Client: The site on the phage gp6-like head-tail connector protein from Erysipelotrichales mixes exposed aromatic rings with amides and charges, mostly on helices. How can a nanobody cover the greasy parts while satisfying the polar groups between them?

Target: MDNMAKLTILKNNLQMLNNTNDEYLDSLLEQAESLMKREGIQNDETMDYHMAQIDYAAFLFRKRANLEAPFPDHLRWELNNLLFSQKAR

Starting nanobody: EVQLVESGGGLVQPGGSLTLSCAASGFTFSTYMMAWYRQAPGKKRELVAGVETDGSTRYMDSVKGRFTISRDNAKNSVYLQMNSLRAEDTAVYYCAALQGVEFPPREDYWGQGTLVTVSS

Modelled complex:
């Protein structure tokens, strides 16, 4: 999935209708990949990875607007699923 | 010293049952996700079943309804109950301890494996 497709899905997830935050959202997608790598999750170019990256970026955006935003259960499930799958050589 | 020690493997006829056990020591068991992987000769290692720290489980499709993973944090142990065994379940089964996303990055741990052979 290319970066434009990720940005489009992320904007839809956040219900954004304009391009005002595009550069910031791109930076959040990069931050999400870096945070996932720190947790031991490699970018394997799968759809599961890209959707988790987008969901993580959406969480980072919402946390900025609400400092008490909890880590979503569905995101934890997605990330742990990637960890299980990637240890299958 | 970290140890994961598998037991319970053996030879069984198709349709039979086995229980695999994995005894853990040397790390904080309750903070790790636990899993069973298997590797048949000439094949890639694959996830069989996993259990998260909160008890949530997942299974590969071919074992759903036949295999059950469970953990006992008081005994630092994880189990795999295998029922209705088939020839395709023949493999070396490995116990693994994996870091979940809520914890600082740490080393994964692996057992040496226990052989399960399903043959008539």
């Amino acid at each position: 999935m290319d970066n434009m497709a990720k940005l489009t899905i992320l904007k839809n997830n956040l219900q954004m209708l304009n391009n005002t935050n595009d550069e910031y959202l791109d930076s959040l997608l990069e931050q999400a990949e870096s945070l996932m790598k720190r947790e031991g999750i490699q970018n394997d170019e799968t759809m599961d990875y890209h959707m988790a990256q987008i969901d993580y970026a959406a969480f980072l955006f919402r946390k900025r607007a609400n400092l008490e935003a909890p880590f979503p259960d569905h995101l934890r499930w997605e990330l742990n699923n990637l960890l299980f799958s990637q240890k299958a050589r | 010293e970290v140890q994961l020690v598998e037991s319970g493997g053996g030879l069984v006829q198709p349709g039979g049952s086995l229980t695999l056990s994995c005894a853990a020591s040397g790390f904080t068991f309750s903070t790790y996700m636990m899993a069973w992987y298997r590797q048949a000769p000439g094949k890639k290692r694959e996830l069989v079943a996993g259990v998260e720290t909160d008890g949530s489980t997942r299974y590969m499709d071919s074992v759903k309804g036949r295999f059950t993973i469970s953990r006992d944090n008081a005994k630092n142990s994880v189990y795999l109950q295998m029922n209705s065994l088939r020839a395709e379940d023949t493999a070396v089964y490995y116990c693994a301890a994996l870091q979940g996303v809520e914890f600082p990055p740490r080393e994964d741990y692996w057992g040496q494996g226990t052989l399960v052979t399903v043959s008539s």

Consultant: The structures and binding outcomes here all come from prediction, not measurement. Numbering runs sequentially along each chain, with no antibody scheme. Initially, binder M33, A35, L47 and L98 surround target F84. In CDR2, binder E52 and R58 hydrogen-bond to target N80 and N81, respectively. In CDR3, binder V101 lies against target R76 and L79, and binder E102 forms a salt bridge with that arginine. Each step mutates the reference, meaning the best binder so far.

Client: I'm considering M to Y at position 33, E to L at 52 and V to H at 101. Worth it?

Consultant: Probably not; binding is predicted to fall sharply. All three original residues contact target N80, and the variant has no reliable pose. Two bulky rings and a lost hydrogen-bonding side chain may all contribute.

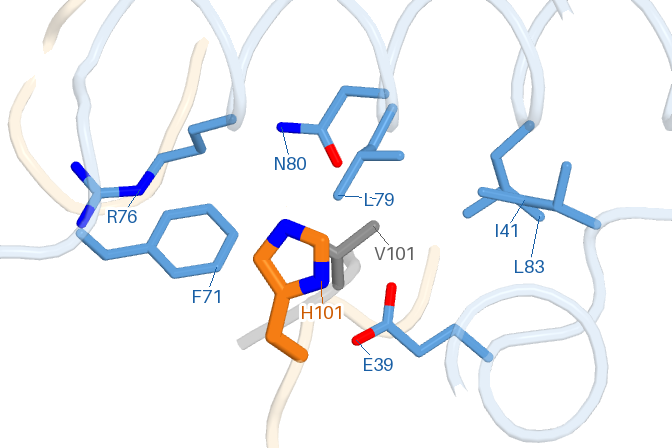
V to H at position 101 near target L79 and N80, with the old side chain gray, the new one orange and target residues blue. Each close-up shows one of several predicted models, with close polar atoms joined by dashes; the description keeps to bonds found in a majority of the models.

Client: Suppose we introduce E to N at position 52 and V to L at 101. What happens?

Consultant: Binding would probably weaken greatly. No dependable complex emerges, so I can only infer that asparagine falls short of target N80, or that leucine fits poorly beside target L79.

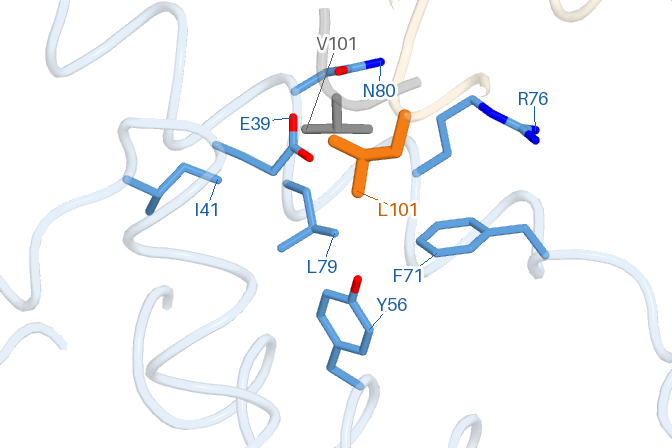
V to L at position 101, with target R76, L79 and N80.

Client: Is the variant with Q to R at position 99 and E to F at 102 predicted to bind better?

Consultant: Yes, predicted better. Binder Q99 only grazes target L83, whereas R99 forms a salt bridge with target E39 and hydrogen-bonds to its backbone. Binder F102 gives up the salt bridge to target R76 but rests against target E39, F71 and R76, with its own backbone bonding to that glutamate. Either the new charge pair or the aromatic packing could explain the gain. Both mutations enter the reference.

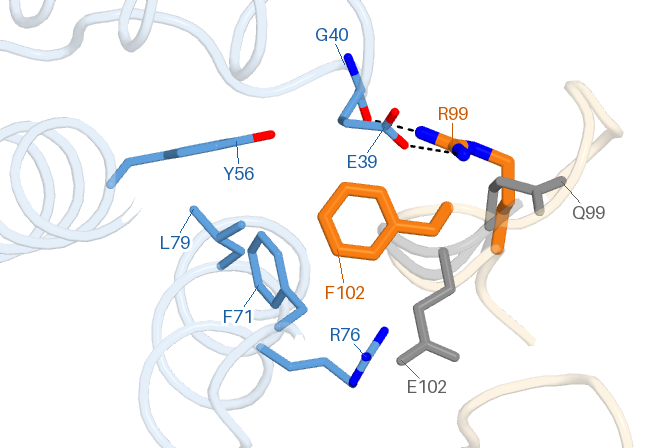
Q to R at position 99 and E to F at 102, with target E39, F71 and R76.

Client: True or false: R to Y at position 58, R to E at 99 and F to E at 102 would boost affinity.

Consultant: False; predicted affinity drops steeply, and the pose is uncertain. Binder R58's bond to target N81 is at stake, and two acids replace the partners of target E39, which suggests charge repulsion.

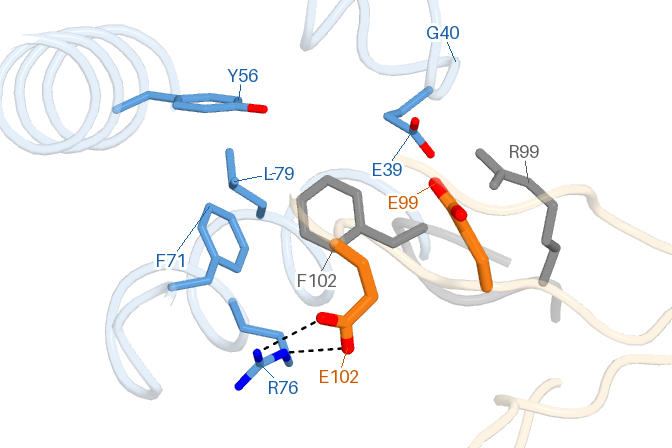
R to E at position 99 and F to E at 102, near target E39 and R76.

Client: What about E to L at position 52 with F to E at 102? Worth it?

Consultant: Probably not; a large loss is predicted, with no trustworthy placement. Leucine's side chain cannot hydrogen-bond to target N80, and glutamate removes the ring that meets target F71.

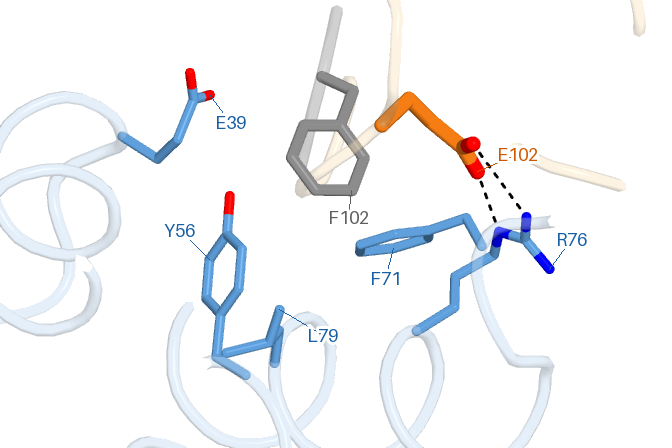
F to E at position 102, with target E39, F71 and R76.

Client: Suppose we make M to E at position 33, G to S at 50 and T to R at 57?

Consultant: Binding would likely be much weaker. There is no settled pose to inspect, but a charge replacing binder M33 against greasy target L83 and F84 is plausibly costly. In the reference, binder G50 and T57 make little or no contact.

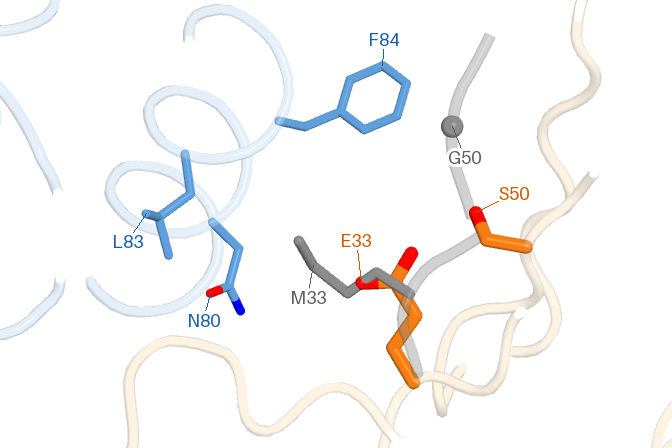
M to E at position 33 and G to S at 50, with target N80, L83 and F84.

Client: Is R to I at position 99 with V to Y at 101 predicted to be the better binder?

Consultant: No, predicted far worse, with no clear binding mode. Isoleucine cannot keep the salt bridge to target E39, and tyrosine may be too large for valine's place among target L79, N80 and L83.

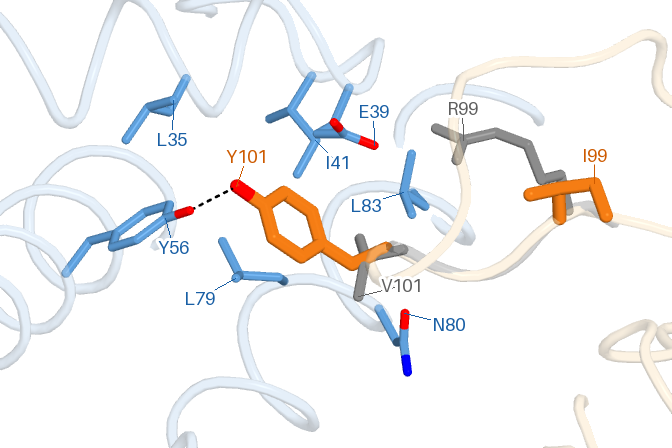
R to I at position 99 and V to Y at 101, with target E39, L79 and L83.

Client: True or false: M to I at position 33, F to G at 102 and F to Y at 103 would raise affinity.

Consultant: False; computed affinity falls a long way. Binder I33 keeps target F84 but no longer reaches target N80 or L83. Binder G102 retains the backbone bond to target E39 while losing the ring's packing, and position 103 has no lasting contact either way. Thinner coverage of the target is a likely cause.

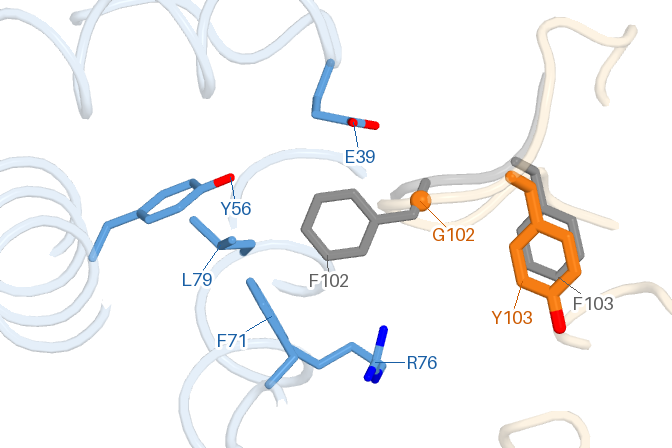
F to G at position 102 and F to Y at 103, with target E39, F71 and R76.

Client: I'm thinking about E to Q at position 52, R to H at 58 and F to E at 102. Worth it?

Consultant: Probably, yes. A gain in binding is predicted. Binder Q52 keeps the hydrogen bond to target N80 and adds bonds to target N81 and the backbone of target W77. An amide donates as well as accepts, which may suit this patch better than a carboxylate. Binder S56 also settles against that tryptophan.

Binder H58 touches only target N81, less than arginine does, while binder E102 leaves target E39 and F71, stays against target R76 and bonds to target N80. No mutation is isolated, and all three carry forward.

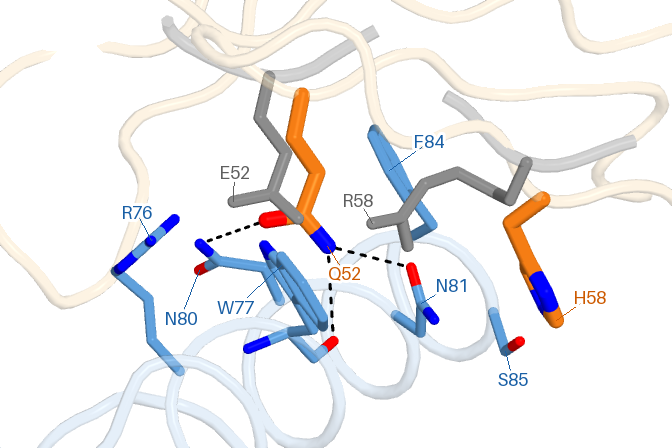
E to Q at position 52 and R to H at 58, with target W77, N80 and N81.

Client: Suppose Q to L at position 52 and E to D at 102 come next?

Consultant: Binding would probably weaken severely, and the nanobody cannot be placed reliably. Leucine lacks the amide that links target W77, N80 and N81, and the shorter aspartate may miss glutamate's partners.

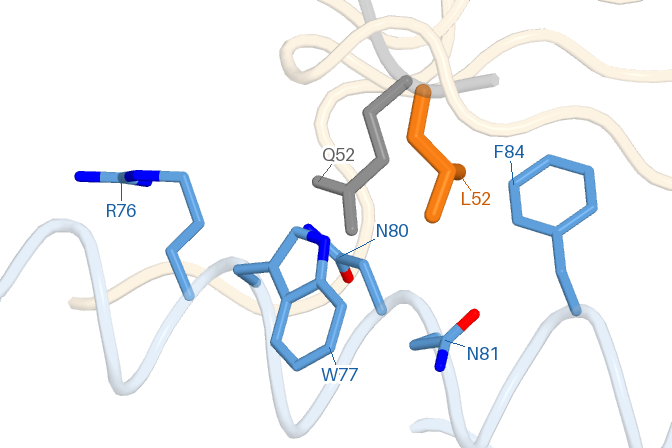
Q to L at position 52, with target W77, N80 and N81.

Client: Is the variant with Q to N at position 52, H to R at 58 and V to I at 101 predicted to be better?

Consultant: No, predicted much worse. Binder N52 only brushes target N80 and F84, and binder D54 and S56 lose contacts with target W77. Binder R58 still meets target N81, and binder I101 gains target F71 and L83 while leaving target E39. An amide one carbon shorter seems unable to span the polar patch.

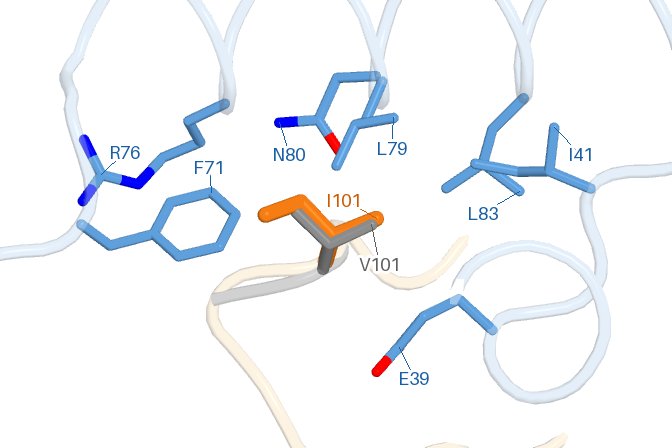
V to I at position 101, with target F71, L79 and L83.

Client: True or false: H to V at position 58, G to E at 100 and E to F at 102 would boost affinity.

Consultant: True, predicted affinity goes up. Binder V58 touches target F84 as well as N81, and binder E100 lies against target N80, which glycine hardly reaches. Binder F102 trades target R76 and N80 for target E39, F71 and L79, restoring the backbone bond to that glutamate. Broader hydrophobic contact may be the benefit. The three together make the new reference.

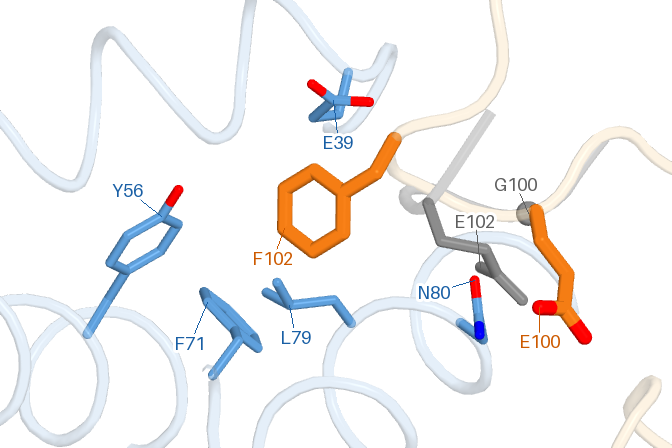
G to E at position 100 and E to F at 102 near target E39, F71 and N80, with the old binder laid onto the new pose.

Client: Is it worth making L to D at position 98, R to N at 99 and F to Y at 102?

Consultant: Probably not; predicted binding falls heavily, without a credible pose. Aspartate puts charge where leucine meets target F84 and K87, asparagine forfeits the salt bridge to target E39, and tyrosine adds a hydroxyl near target F71. Any could contribute.

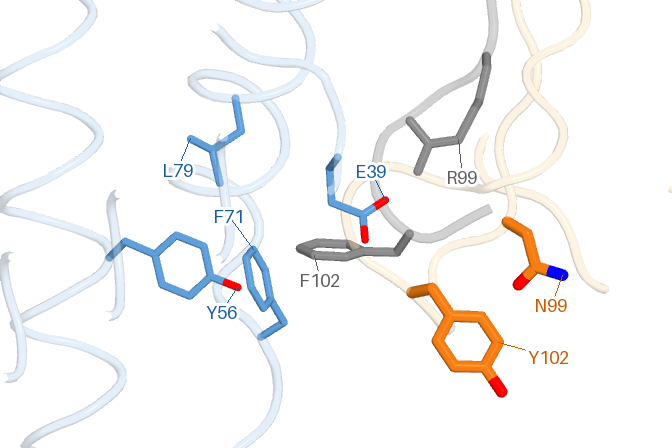
R to N at position 99 and F to Y at 102, with target E39, F71 and L79.

Client: Suppose we introduce D to G at position 54, L to I at 98 and F to P at 102?

Consultant: Binding would likely weaken a great deal. Glycine loses binder D54's hydrogen bond and packing with target W77, and neighboring CDR2 contacts loosen. Proline, having no backbone NH, loses the bond to target E39, though it touches target F71 and R76. Binder I98 keeps leucine's partners, so the other two look more suspect.

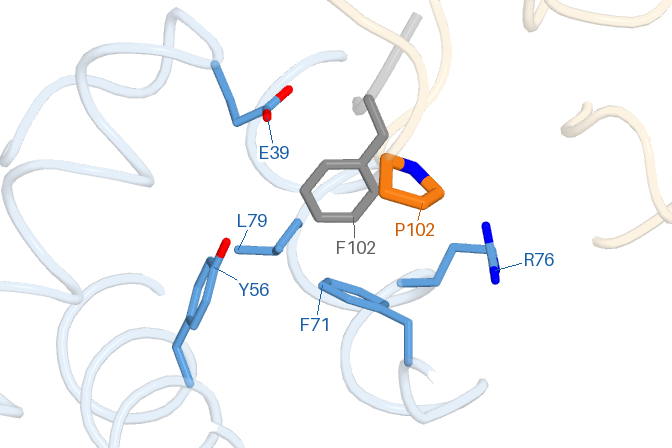
F to P at position 102, with target E39, F71 and R76.

Client: Is V to L at position 51 with Q to S at 52 predicted to bind better?

Consultant: No, predicted worse. Binder position 51 only skims target F84 either way. Serine appears too short for glutamine's hydrogen bonds, and binder D54 and S56 come away from target W77.

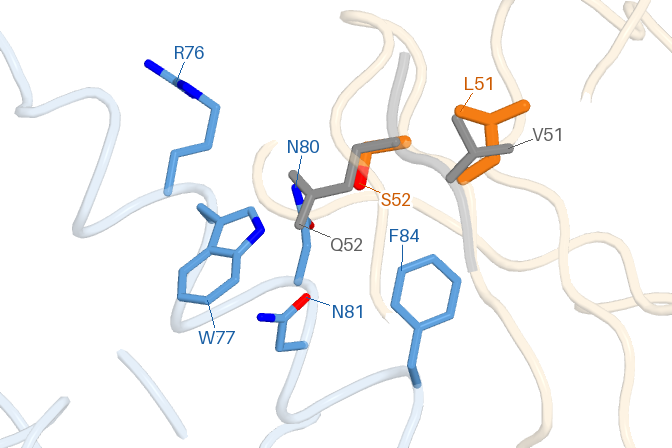
V to L at position 51 and Q to S at 52, with target W77, N80 and F84.

Client: True or false: V to I at position 51, Q to L at 52 and R to N at 99 would increase affinity.

Consultant: False; modelled affinity is far lower. Binder I51 stays marginal. Binder L52 preserves packing with target W77, N80 and F84 but none of glutamine's hydrogen bonds, and binder N99 loses target E39. New bonds from binder T57 and E100 apparently cannot compensate, suggesting that filling the space is not enough.

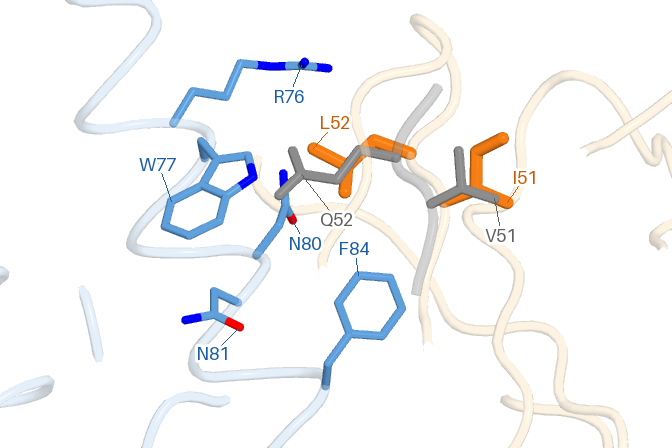
V to I at position 51 and Q to L at 52, with target W77, N80 and F84.

Client: How about M to N at position 33, V to Y at 58 and E to T at 100? Worth it?

Consultant: Probably not; a steep decline in binding is predicted, and the pose is unresolved. Binder M33 and V58 both flank target F84, where asparagine may be too polar and tyrosine a poor fit. Threonine may also miss target N80.

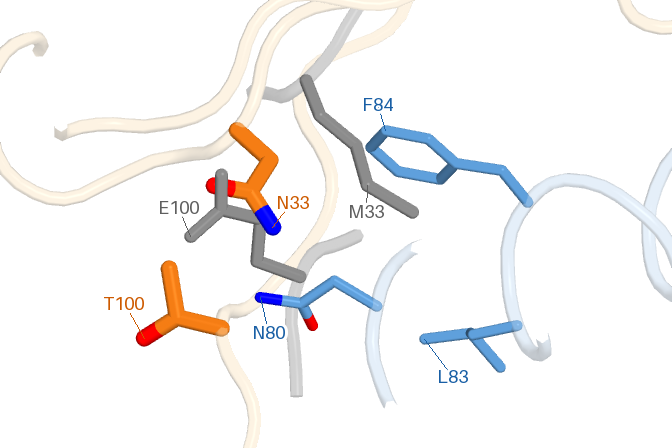
M to N at position 33 and E to T at 100, with target N80, L83 and F84.

Client: Suppose the binder takes G to E at position 50, L to W at 98 and V to I at 101?

Consultant: It would probably bind far more weakly. All three residues grow, two of them beside target F84. Crowding is plausible, but there is no firm pose to confirm it.

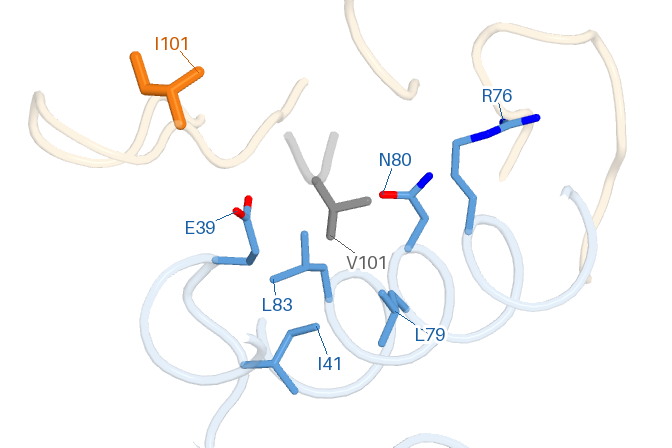
V to I at position 101 near target L79, N80 and L83, with the variant laid onto the earlier design's pose.

Client: Is M to I at position 33 with F to E at 102 predicted to be the better binder?

Consultant: No, predicted far worse. Binder I33 loses target L83, and binder E100 slips off target N80. Binder E102 gains a salt bridge with target R76 and keeps its backbone bond, but stops packing against target E39 and L79. Glutamate here also appears in an earlier improvement, so its cost may depend on its neighbors.

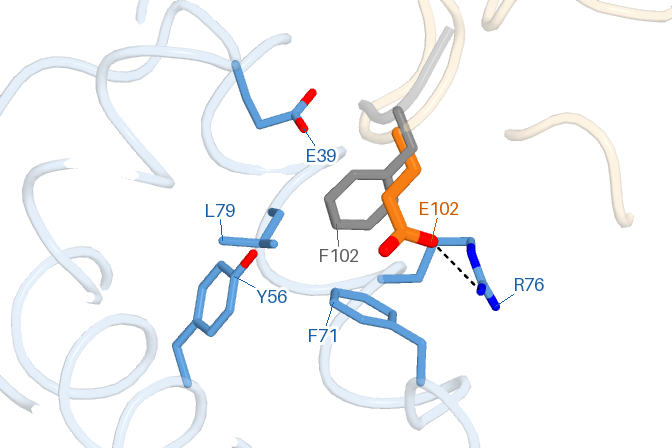
F to E at position 102, with target E39, F71 and R76.

Client: Which design is best overall?

Consultant: The reference from step 12, predicted to bind far better than the start, with a confidently modelled interface. It carries E to Q at position 52, R to V at 58, Q to R at 99, G to E at 100 and E to F at 102.

Its sequence: EVQLVESGGGLVQPGGSLTLSCAASGFTFSTYMMAWYRQAPGKKRELVAGVQTDGSTVYMDSVKGRFTISRDNAKNSVYLQMNSLRAEDTAVYYCAALREVFFPPREDYWGQGTLVTVSS

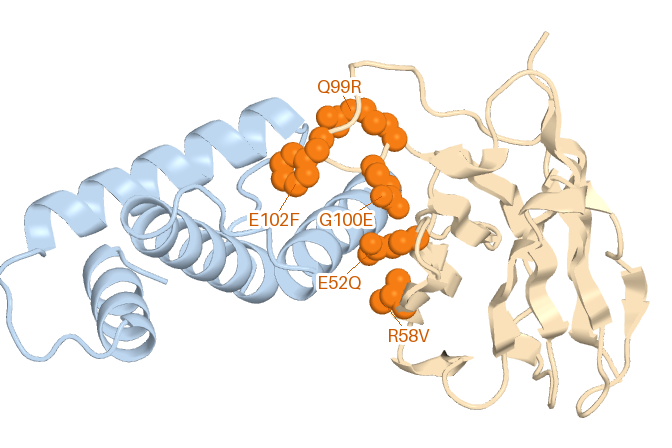
The whole final complex, with the target pale blue, the binder pale orange and side chains that differ from the start as orange spheres.

Client: So what does this target want from a binder?

Consultant: The predictions favor a nonpolar cradle for target F84, built from binder M33, A35, L47, V58 and L98, with binder Y37, R45, D108 and W110 holding target K87. They favor glutamine at binder position 52, long enough to bond with target W77, N80 and N81, supported by binder D54 and S56. In CDR3, they favor R99 paired with target E39, a compact V101, and F102 against target F71 and L79.

They disfavor charge or large rings in the cradle, short or greasy residues at 52, anything larger than valine at 101, and losing the positive charge at 99. Because the mutations come in groups, each single-position preference remains an inference.